# Reading a nanobody interface on a terminase small subunit

An arginine on a loop, followed by lysine, glycine and serine, marks this site on the terminase small subunit from Mannheimia. Nearby helices add charged, polar and hydrophobic side chains. The binder is a nanobody.

Target sequence, possibly one domain of the protein: MPRIRTETLTEKQEAFCIAYLECGNILKAYQSVNTGSMKPHSMRARASEMMNDYRVFNELKQLIRARKAKGERLPKFRKGSLMAEWLESNNLKNDP

Starting nanobody: QVQLQESGGGLVQAGGSLRLTCALSERTSRSNAMGWFRQPPGKEREFVASLYVNHGLTHYTDSVKGRFTISRDNAENTLYLQMNSLKTEDTAVYYCAAGNGFDIIDEEYYDYWGQGTQVTVSS

Computed backbone of the complex, before any changes:
């Protein structure tokens, strides 16, 4: 098995990005790609690690810019989340 | 040992300004999120301002927008809260916080907290 130290996404990370952009909820998206039994506080810690990974956040930014270019609407992101703050700072929120 | 330490609180007349300072340790300086919370007399602690450090993205509670500015000095490992146009409603104990969560508004996602500094705004 090759050592994965590249900037490419894992299958789990890719699935997370897709799920997150559909529902706008970090925990729900993480749960959807992680079917094992897990305590709630461990899930929050693992979801935080997923969201803070630069490969994941860069993919989300690219997917969002692609959706905006097509005129597609974004889900509502949790107030205070990295995504919500980034969208605000870059004027990428949904049009009224 | 102390991981965060606030200073700069005090008594100020309404309309005045204060600058709060939070000294970070080497450990807390590595957090991805940093913020300020406050506890008004007789009330629960509430969110004031925070930022995602590596992204420079900030969030302010509505009542302080345009009056307060959160900032960080990387060279000094210091977090600031510049408070202008102070009102009596800003009277509270102010806490700095640092963490690695995915929500910079909710105090649950902050791992380190200072001891607090009193800000009193007289009319």
């Amino acid at each position: 098995m090759p050592r994965i130290r590249t900037e490419t996404l894992t299958e789990k990370q890719e699935a997370f990005c897709i799920a997150y952009l559909e529902c706008g909820n970090i925990l729900k998206a993480y749960q959807s790609v992680n079917t094992g039994s897990m305590k709630p506080h461990s899930m929050r810690a693992r979801a935080s690690e997923m969201m803070n990974d630069y490969r994941v956040f860069n993919e989300l930014k690219q997917l969002i810019r692609a959706r905006k270019a097509k005129g597609e609407r974004l889900p509502k992101f949790r107030k205070g989340s990295l995504m919500a703050e980034w969208l605000e700072s870059n004027n990428l929120k949904n049009d009224p | 040992q102390v991981q965060l330490q606030e200073s700069g609180g005090g008594l100020v007349q309404a309309g005045g300004s204060l600058r709060l300072t939070c000294a970070l340790s080497e450990r807390t300086s590595r957090s991805n999120a940093m913020g300020w919370f406050r506890q008004p007399p007789g009330k629960e602690r509430e969110f004031v301002a925070s930022l995602y450090v590596n992204h420079g993205l900030t969030h302010y509670t509505d009542s302080v927008k345009g009056r307060f500015t959160i900032s960080r000095d990387n060279a000094e490992n210091t977090l600031y809260l510049q408070m202008n146009s102070l009102k009596t409603e800003d009277t509270a104990v102010y806490y700095c916080a640092a963490g690695n969560g995915f929500d910079i508004i909710d105090e649950e996602y902050y791992d380190y907290w200072g001891q607090g500094t009193q800000v009193t705004v007289s009319s």

All structures and binding verdicts here come from computation, not measurement. Numbering is sequential along each chain, without an antibody scheme.

Initially, the nanobody's CDR1 loop touches the target's Asn52. CDR2 lies against target residues including Phe57, Leu82, Glu85 and Trp86, while CDR3 runs from the target's Ile26, Leu27 and Arg44 to its Arg78 loop. Each variant changes the best design so far, called the parent, and is compared with it.

## Variant 1

What does p.Asn100Tyr/p.Asp103Leu/p.Tyr109Phe do to CDR3?

Prediction: The modelled interface deteriorates, and the parent stays. Leucine lies against the target's Arg78 and Ser81 but cannot keep aspartate's salt bridge to Arg78, and the binder's Asp106 loses its bridge too. Binder position 100 gives up a backbone hydrogen bond to the target's Ser48, while Phe109 still meets target Arg44. The lost polar contacts may explain the result.

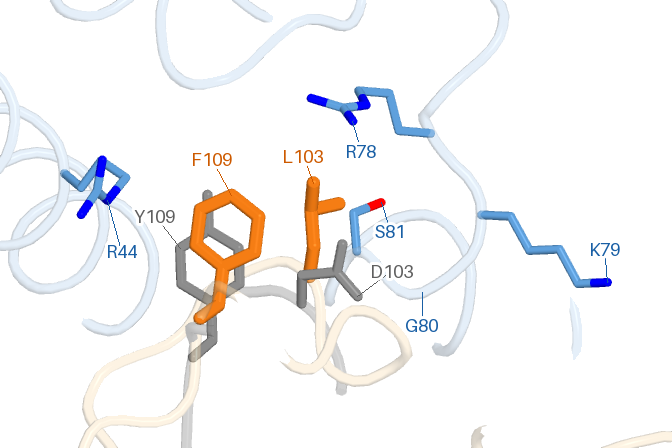
Changes p.Asp103Leu/p.Tyr109Phe near the target's Arg44 and Arg78, with old side chains gray, new ones orange and target residues blue. Each close-up shows one of several predicted models, with close polar atoms joined by dashes; the text follows the consensus of the predictions, so the two can differ.

## Variant 2

How does p.Ser31Asn/p.Tyr52Leu/p.His55Tyr fare?

Prediction: A large loss follows, so the parent stands. The binder's Tyr52 had hydrogen-bonded to the backbone of target Gly80 and Leu82, and its His55 had rested on target Phe57 and Leu82. Binder Ser31 had no lasting contact. The variant cannot be placed reliably, and no single change can be blamed.

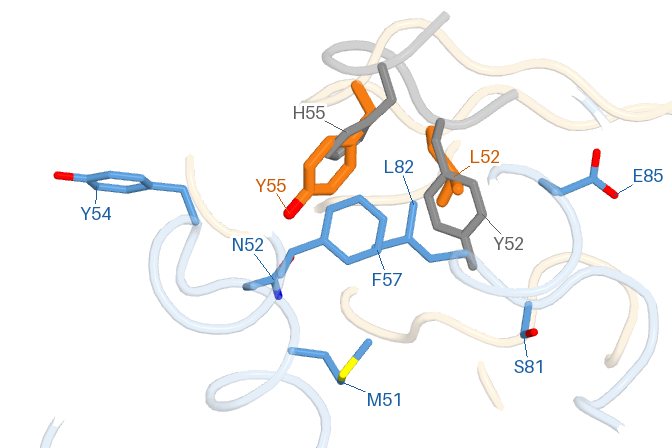
Changes p.Tyr52Leu/p.His55Tyr beside the target's Phe57, Leu82 and Glu85.

## Variant 3

What happens with p.Tyr52Val alone?

Prediction: It is expected to be very damaging and is dropped. Tyrosine spread its ring across the target's Ser81, Leu82 and Glu85. Short, branched valine probably cannot cover that surface, and no dependable binding arrangement emerges.

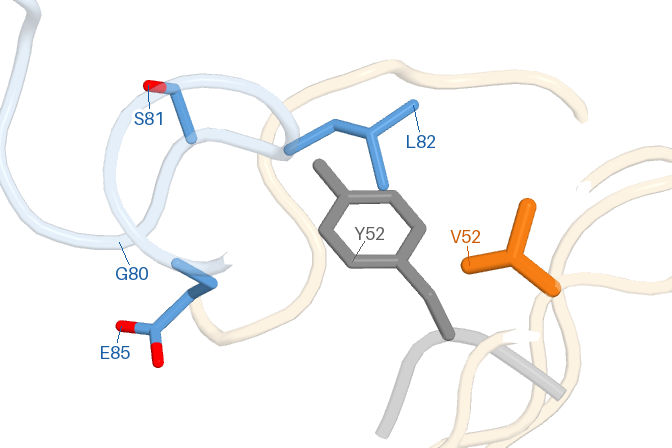
Change p.Tyr52Val near the target's Gly80, Ser81, Leu82 and Glu85.

## Variant 4

Where does p.Tyr52Phe/p.Ile104Leu/p.Tyr109Asp lead?

Prediction: The set is predicted to be harmful and is discarded. The binder's Phe52 still covers target Ser81 and Leu82 but lacks the hydroxyl for hydrogen bonding. Binder position 104 loses its backbone-to-backbone hydrogen bond with target Gly80, and Asn100 loses its bond to target Ser48. New salt bridges, from binder Asp109 to target Arg44 and binder Asp62 to target Lys79, apparently do not compensate.

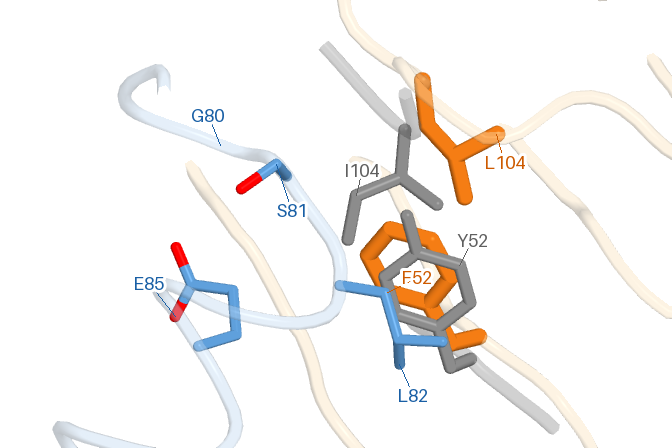
Changes p.Tyr52Phe/p.Ile104Leu near the target's Gly80, Ser81 and Leu82.

## Variant 5

What comes of p.Asp103Thr in CDR3?

Prediction: The modelled interface improves, and this becomes the parent. Threonine forfeits the salt bridge to the target's Arg78 but still lies against it, adding contact with Gly80 and a hydrogen bond to the Lys79 backbone. A compact, neutral side chain may fit this loop better than a charged one.

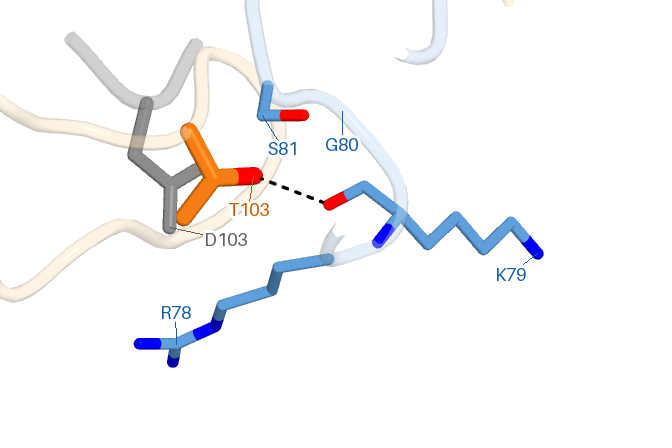
Change p.Asp103Thr beside the target's Arg78, Lys79 and Gly80.

## Variant 6

How does this parent respond to p.Tyr52Leu?

Prediction: The change is predicted to be severely harmful and is not kept. Leucine is hydrophobic, but offers neither tyrosine's flat face toward the target's Ser81 and Leu82 nor its hydrogen bonds. The nanobody no longer settles convincingly, suggesting that hydrophobicity alone is insufficient here.

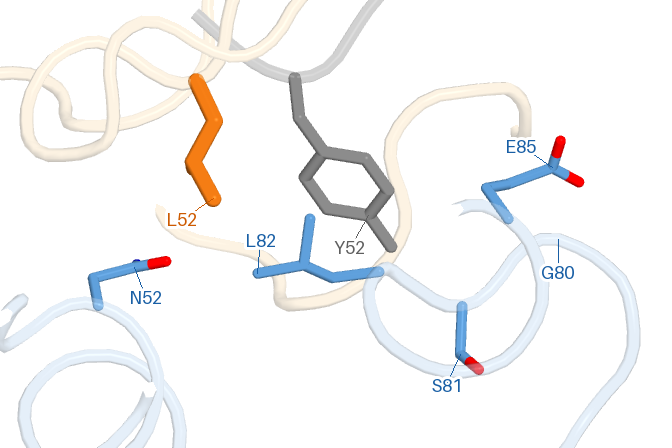
Change p.Tyr52Leu near the target's Gly80, Ser81 and Leu82.

## Variant 7

What is the effect of p.Asn54Arg in CDR2?

Prediction: It brings a gain and is carried forward. Asparagine touched the target's Tyr54. Arginine keeps that contact, forms a salt bridge with target Glu49 and hydrogen-bonds to the backbone of target Asn52. Its length and positive charge likely bring these partners within reach.

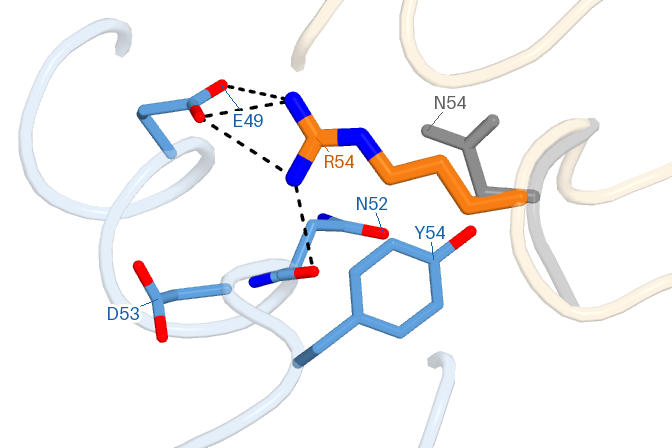
Change p.Asn54Arg near the target's Glu49, Asn52 and Tyr54.

## Variant 8

What about p.Tyr52Ser/p.Arg54His/p.Thr58Val, all in CDR2?

Prediction: The parent remains, because the modelled interface deteriorates. The binder's Ser52 only grazes target Leu82, and its His54 holds none of arginine's contacts. Binder Val58, like threonine, just brushes target Glu85. The complex persists with rearranged contacts despite the missing ring, so side-chain size at binder position 52 is not the whole story.

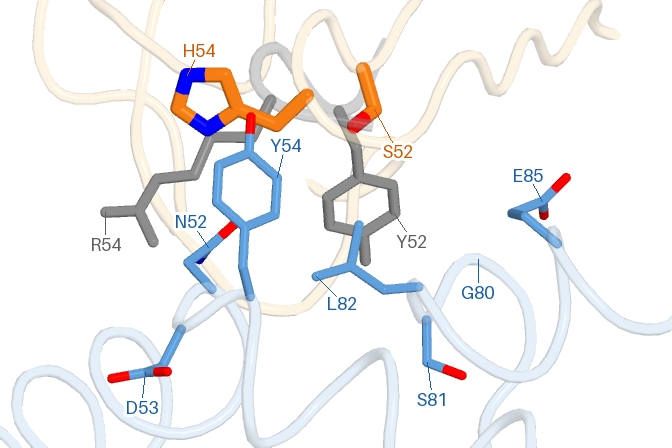
Changes p.Tyr52Ser/p.Arg54His near the target's Asn52, Tyr54 and Leu82.

## Variant 9

What if p.Thr103Asp restores the original residue?

Prediction: The reversal is expected to be highly damaging and is rejected. Aspartate scarcely meets the target loop from Arg78 to Gly80, where threonine nestled and hydrogen-bonded. The binder's Arg54 also loses its salt bridge to target Glu49, suggesting a shift that spreads beyond CDR3.

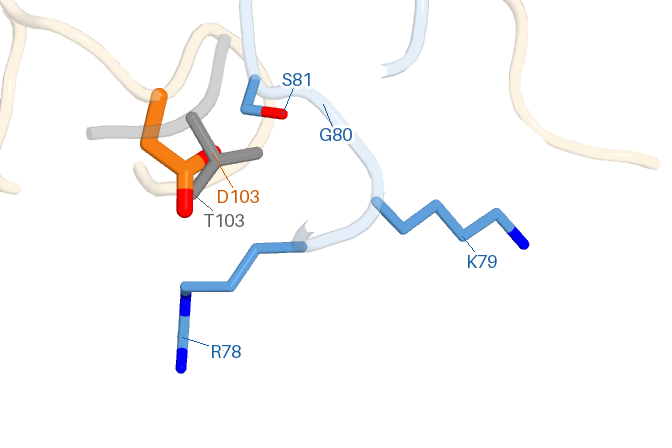
Change p.Thr103Asp beside the target's Arg78, Lys79 and Gly80.

## Variant 10

What does p.Thr28Ile do in CDR1?

Prediction: It is predicted to be harmless but no better, so the parent stays. Neither threonine nor isoleucine makes lasting contact with the target, which probably explains the indifference.

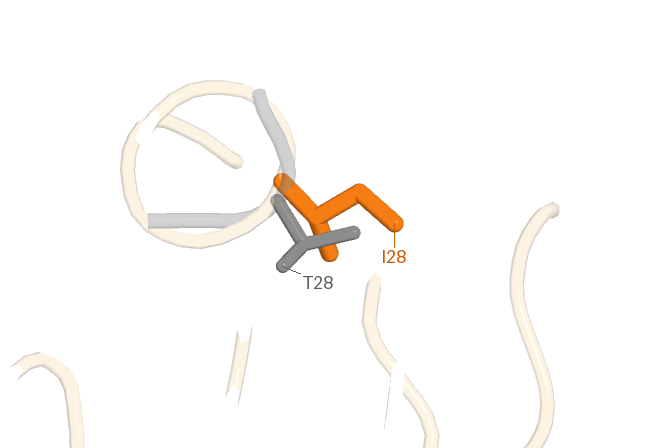
Change p.Thr28Ile, with no target residue near enough to draw.

## Variant 11

How does p.Tyr52Val fare in the present parent?

Prediction: The modelled interface deteriorates sharply, and tyrosine stays. With the ring and its hydrogen bonds to the target's Gly80 and Leu82 removed, the complex is again uncertain. The gains at binder positions 54 and 103 apparently cannot make up for this.

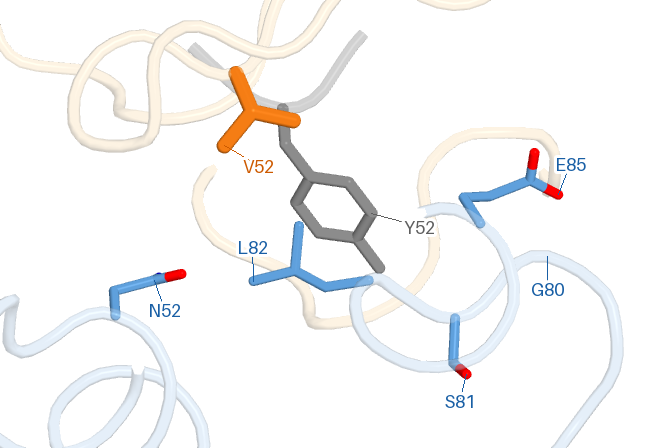
Change p.Tyr52Val near the target's Gly80, Ser81 and Leu82.

## Variant 12

What follows from p.Asn32Thr/p.Gly101Asn/p.Phe102Trp?

Prediction: A large loss rules the set out. The binder's Asn32 and Gly101 backbone had hydrogen-bonded to target Ser48, while its Phe102 sat among target Ile26, Leu27, Arg44, Ala47 and Ser48. Bulkier residues might crowd this patch, but without a trustworthy complex the cause remains open.

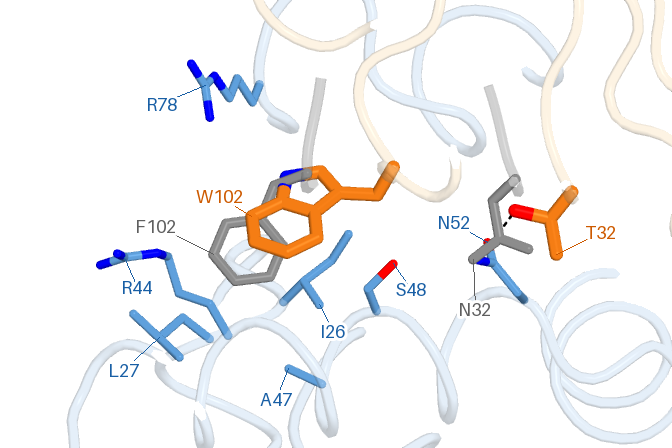
Changes p.Asn32Thr/p.Phe102Trp near the target's Ile26, Leu27, Ser48 and Asn52.

## Variant 13

What does p.Met34Glu/p.Tyr52Phe/p.Tyr109Asp produce?

Prediction: The combination is predicted to be advantageous and becomes the parent. The binder's Asp109 forms salt bridges with target Arg44 and Arg78, where this parent's tyrosine made no stable contact. Binder Phe52 covers target Ser81, Leu82 and Glu85 without hydrogen bonds, and Thr103 loses its bond to target Lys79. Binder position 34 has no lasting target contact either way.

Charge pairing is a plausible benefit, but no change is isolated. Phe52 and Asp109 also appeared in variant 4, so the accompanying residues seem to matter.

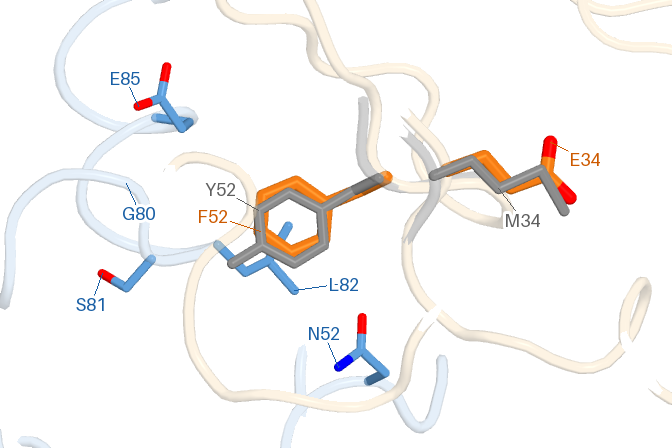
Changes p.Met34Glu/p.Tyr52Phe with the target's Ser81, Leu82 and Glu85.

## Variant 14

How does p.Asn32Asp/p.Phe52Ile/p.Leu57Ile compare?

Prediction: The set is predicted to be very harmful, leaving the parent in place. The binder's Asp32 loses the hydrogen bond to target Ser48, and its Ile52 retains only target Leu82. Binder Ile57 keeps target Trp86 but trades Glu85 for Phe57. The salt bridge from binder Arg54 to target Glu49 also disappears, so several losses may contribute.

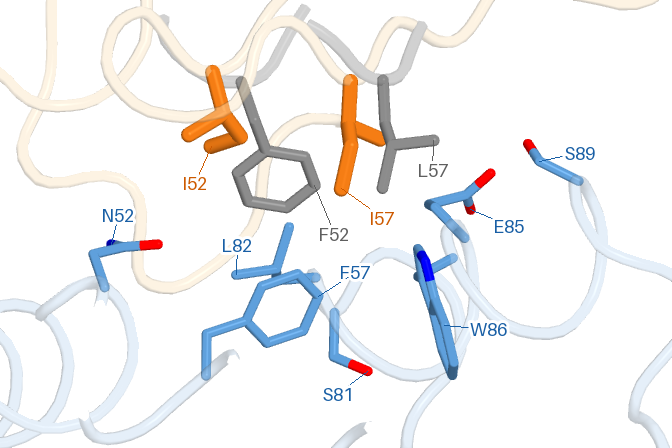
Changes p.Phe52Ile/p.Leu57Ile near the target's Phe57, Leu82, Glu85 and Trp86.

## Variant 15

What does p.Thr103Asp do in this setting?

Prediction: Threonine stays, as the predicted loss is large. Aspartate does form a salt bridge with the target's Arg78 this time, but gives up contact with Gly80. Since threonine wins here even without its hydrogen bond, its shape or neutrality may be the advantage.

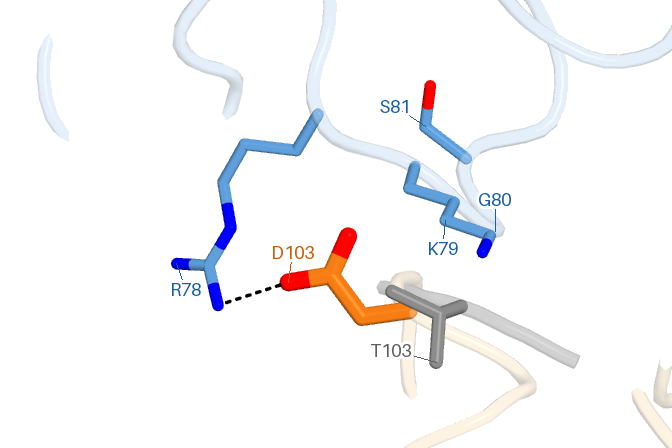
Change p.Thr103Asp beside the target's Arg78 and Gly80.

## Variant 16

What difference does p.Phe102Tyr make?

Prediction: The modelled interface deteriorates, and the change is set aside. The ring still meets the target's Ile26, Leu27, Arg44 and Ser48, but no longer Ala47. The added hydroxyl may sit poorly in this partly hydrophobic patch.

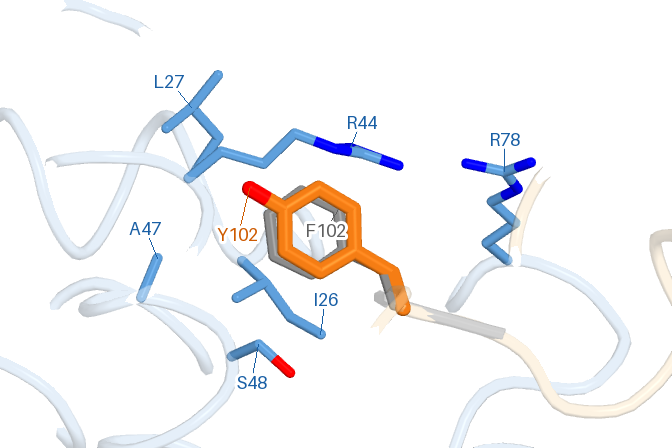
Change p.Phe102Tyr among the target's Ile26, Leu27, Arg44, Ala47 and Ser48.

## Variant 17

What happens to CDR2 with p.Leu57Ala?

Prediction: A loss results, so leucine remains. It rested against the target's Glu85 and Trp86, whereas alanine only skims Leu82 and Glu85. The binder's Phe52 also loses touch with target Glu85, and its Asp109 no longer bridges to target Arg44. Leucine's bulk probably helps seat the nanobody.

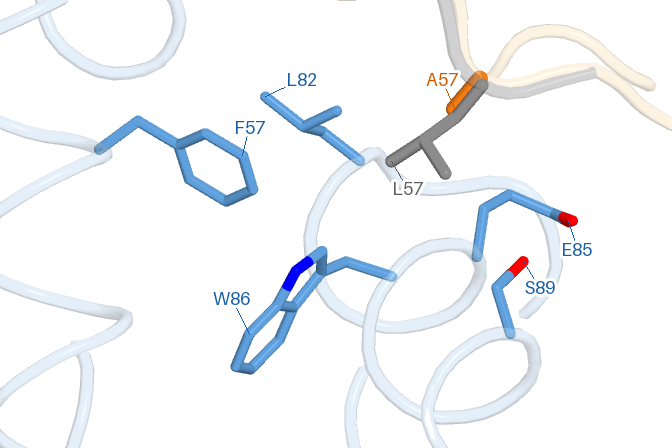
Change p.Leu57Ala near the target's Leu82, Glu85 and Trp86.

## Variant 18

How does p.Arg54Gln/p.His55Phe/p.Thr103Leu turn out?

Prediction: It is expected to be strongly damaging and is not adopted. The binder's neutral Gln54 loses the salt bridge to target Glu49. Binder Phe55 keeps histidine's packing partners but cannot hydrogen-bond to the target's Asn52 backbone. Binder Leu103 swaps target Gly80 for Ser81, and Asp106 loses its bridge to target Arg78. The lost polar links may account for the decline.

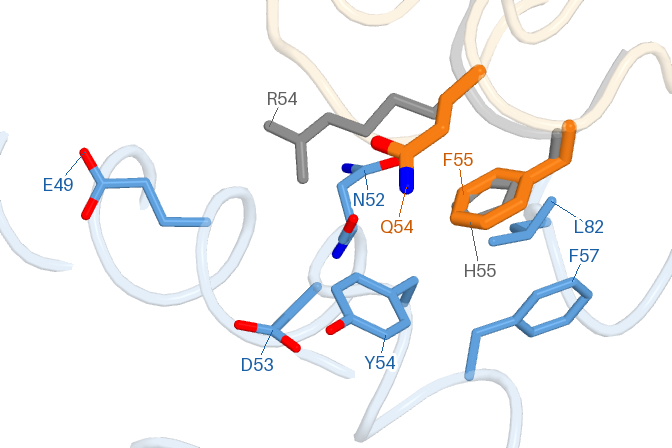
Changes p.Arg54Gln/p.His55Phe near the target's Glu49, Asn52, Tyr54 and Phe57.

## What the target wants

The best design is variant 13, carrying p.Met34Glu/p.Tyr52Phe/p.Asn54Arg/p.Asp103Thr/p.Tyr109Asp. Its interface is confidently modelled and predicted to be far better than the starting one.

Final nanobody: QVQLQESGGGLVQAGGSLRLTCALSERTSRSNAEGWFRQPPGKEREFVASLFVRHGLTHYTDSVKGRFTISRDNAENTLYLQMNSLKTEDTAVYYCAAGNGFTIIDEEDYDYWGQGTQVTVSS

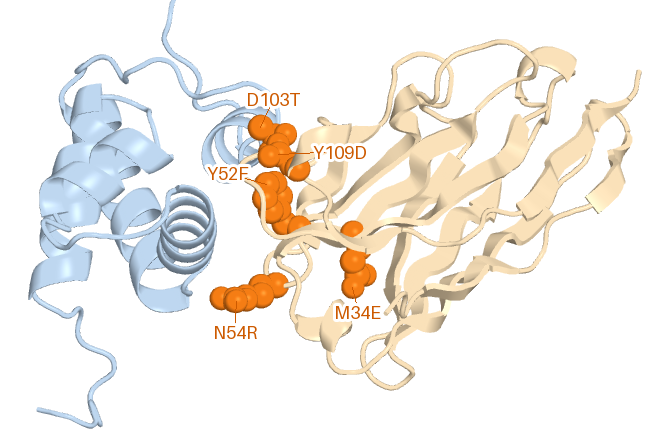
The final complex, with the target pale blue, the binder pale orange and side chains that differ from the start as orange spheres.

In CDR2, the predictions favor an aromatic ring at binder position 52 over the target's Ser81 and Leu82, a long positive arginine at 54 for target Glu49, and leucine's bulk at 57 against target Glu85 and Trp86.

In CDR3, they favor phenylalanine at binder position 102 beside the target's Ile26, Leu27 and Ala47, and compact, neutral threonine at 103 against target Arg78 and Gly80. The best model also pairs the binder's Asp106 with target Arg78 and Asp109 with both Arg44 and Arg78, though neither aspartate is tested alone. Backbone hydrogen bonds to the target's Ser48 and Gly80 further secure this loop.

The predictions argue against valine or leucine at binder position 52, alanine at 57, tyrosine at 102, and aspartate at 103, even when it can form a salt bridge.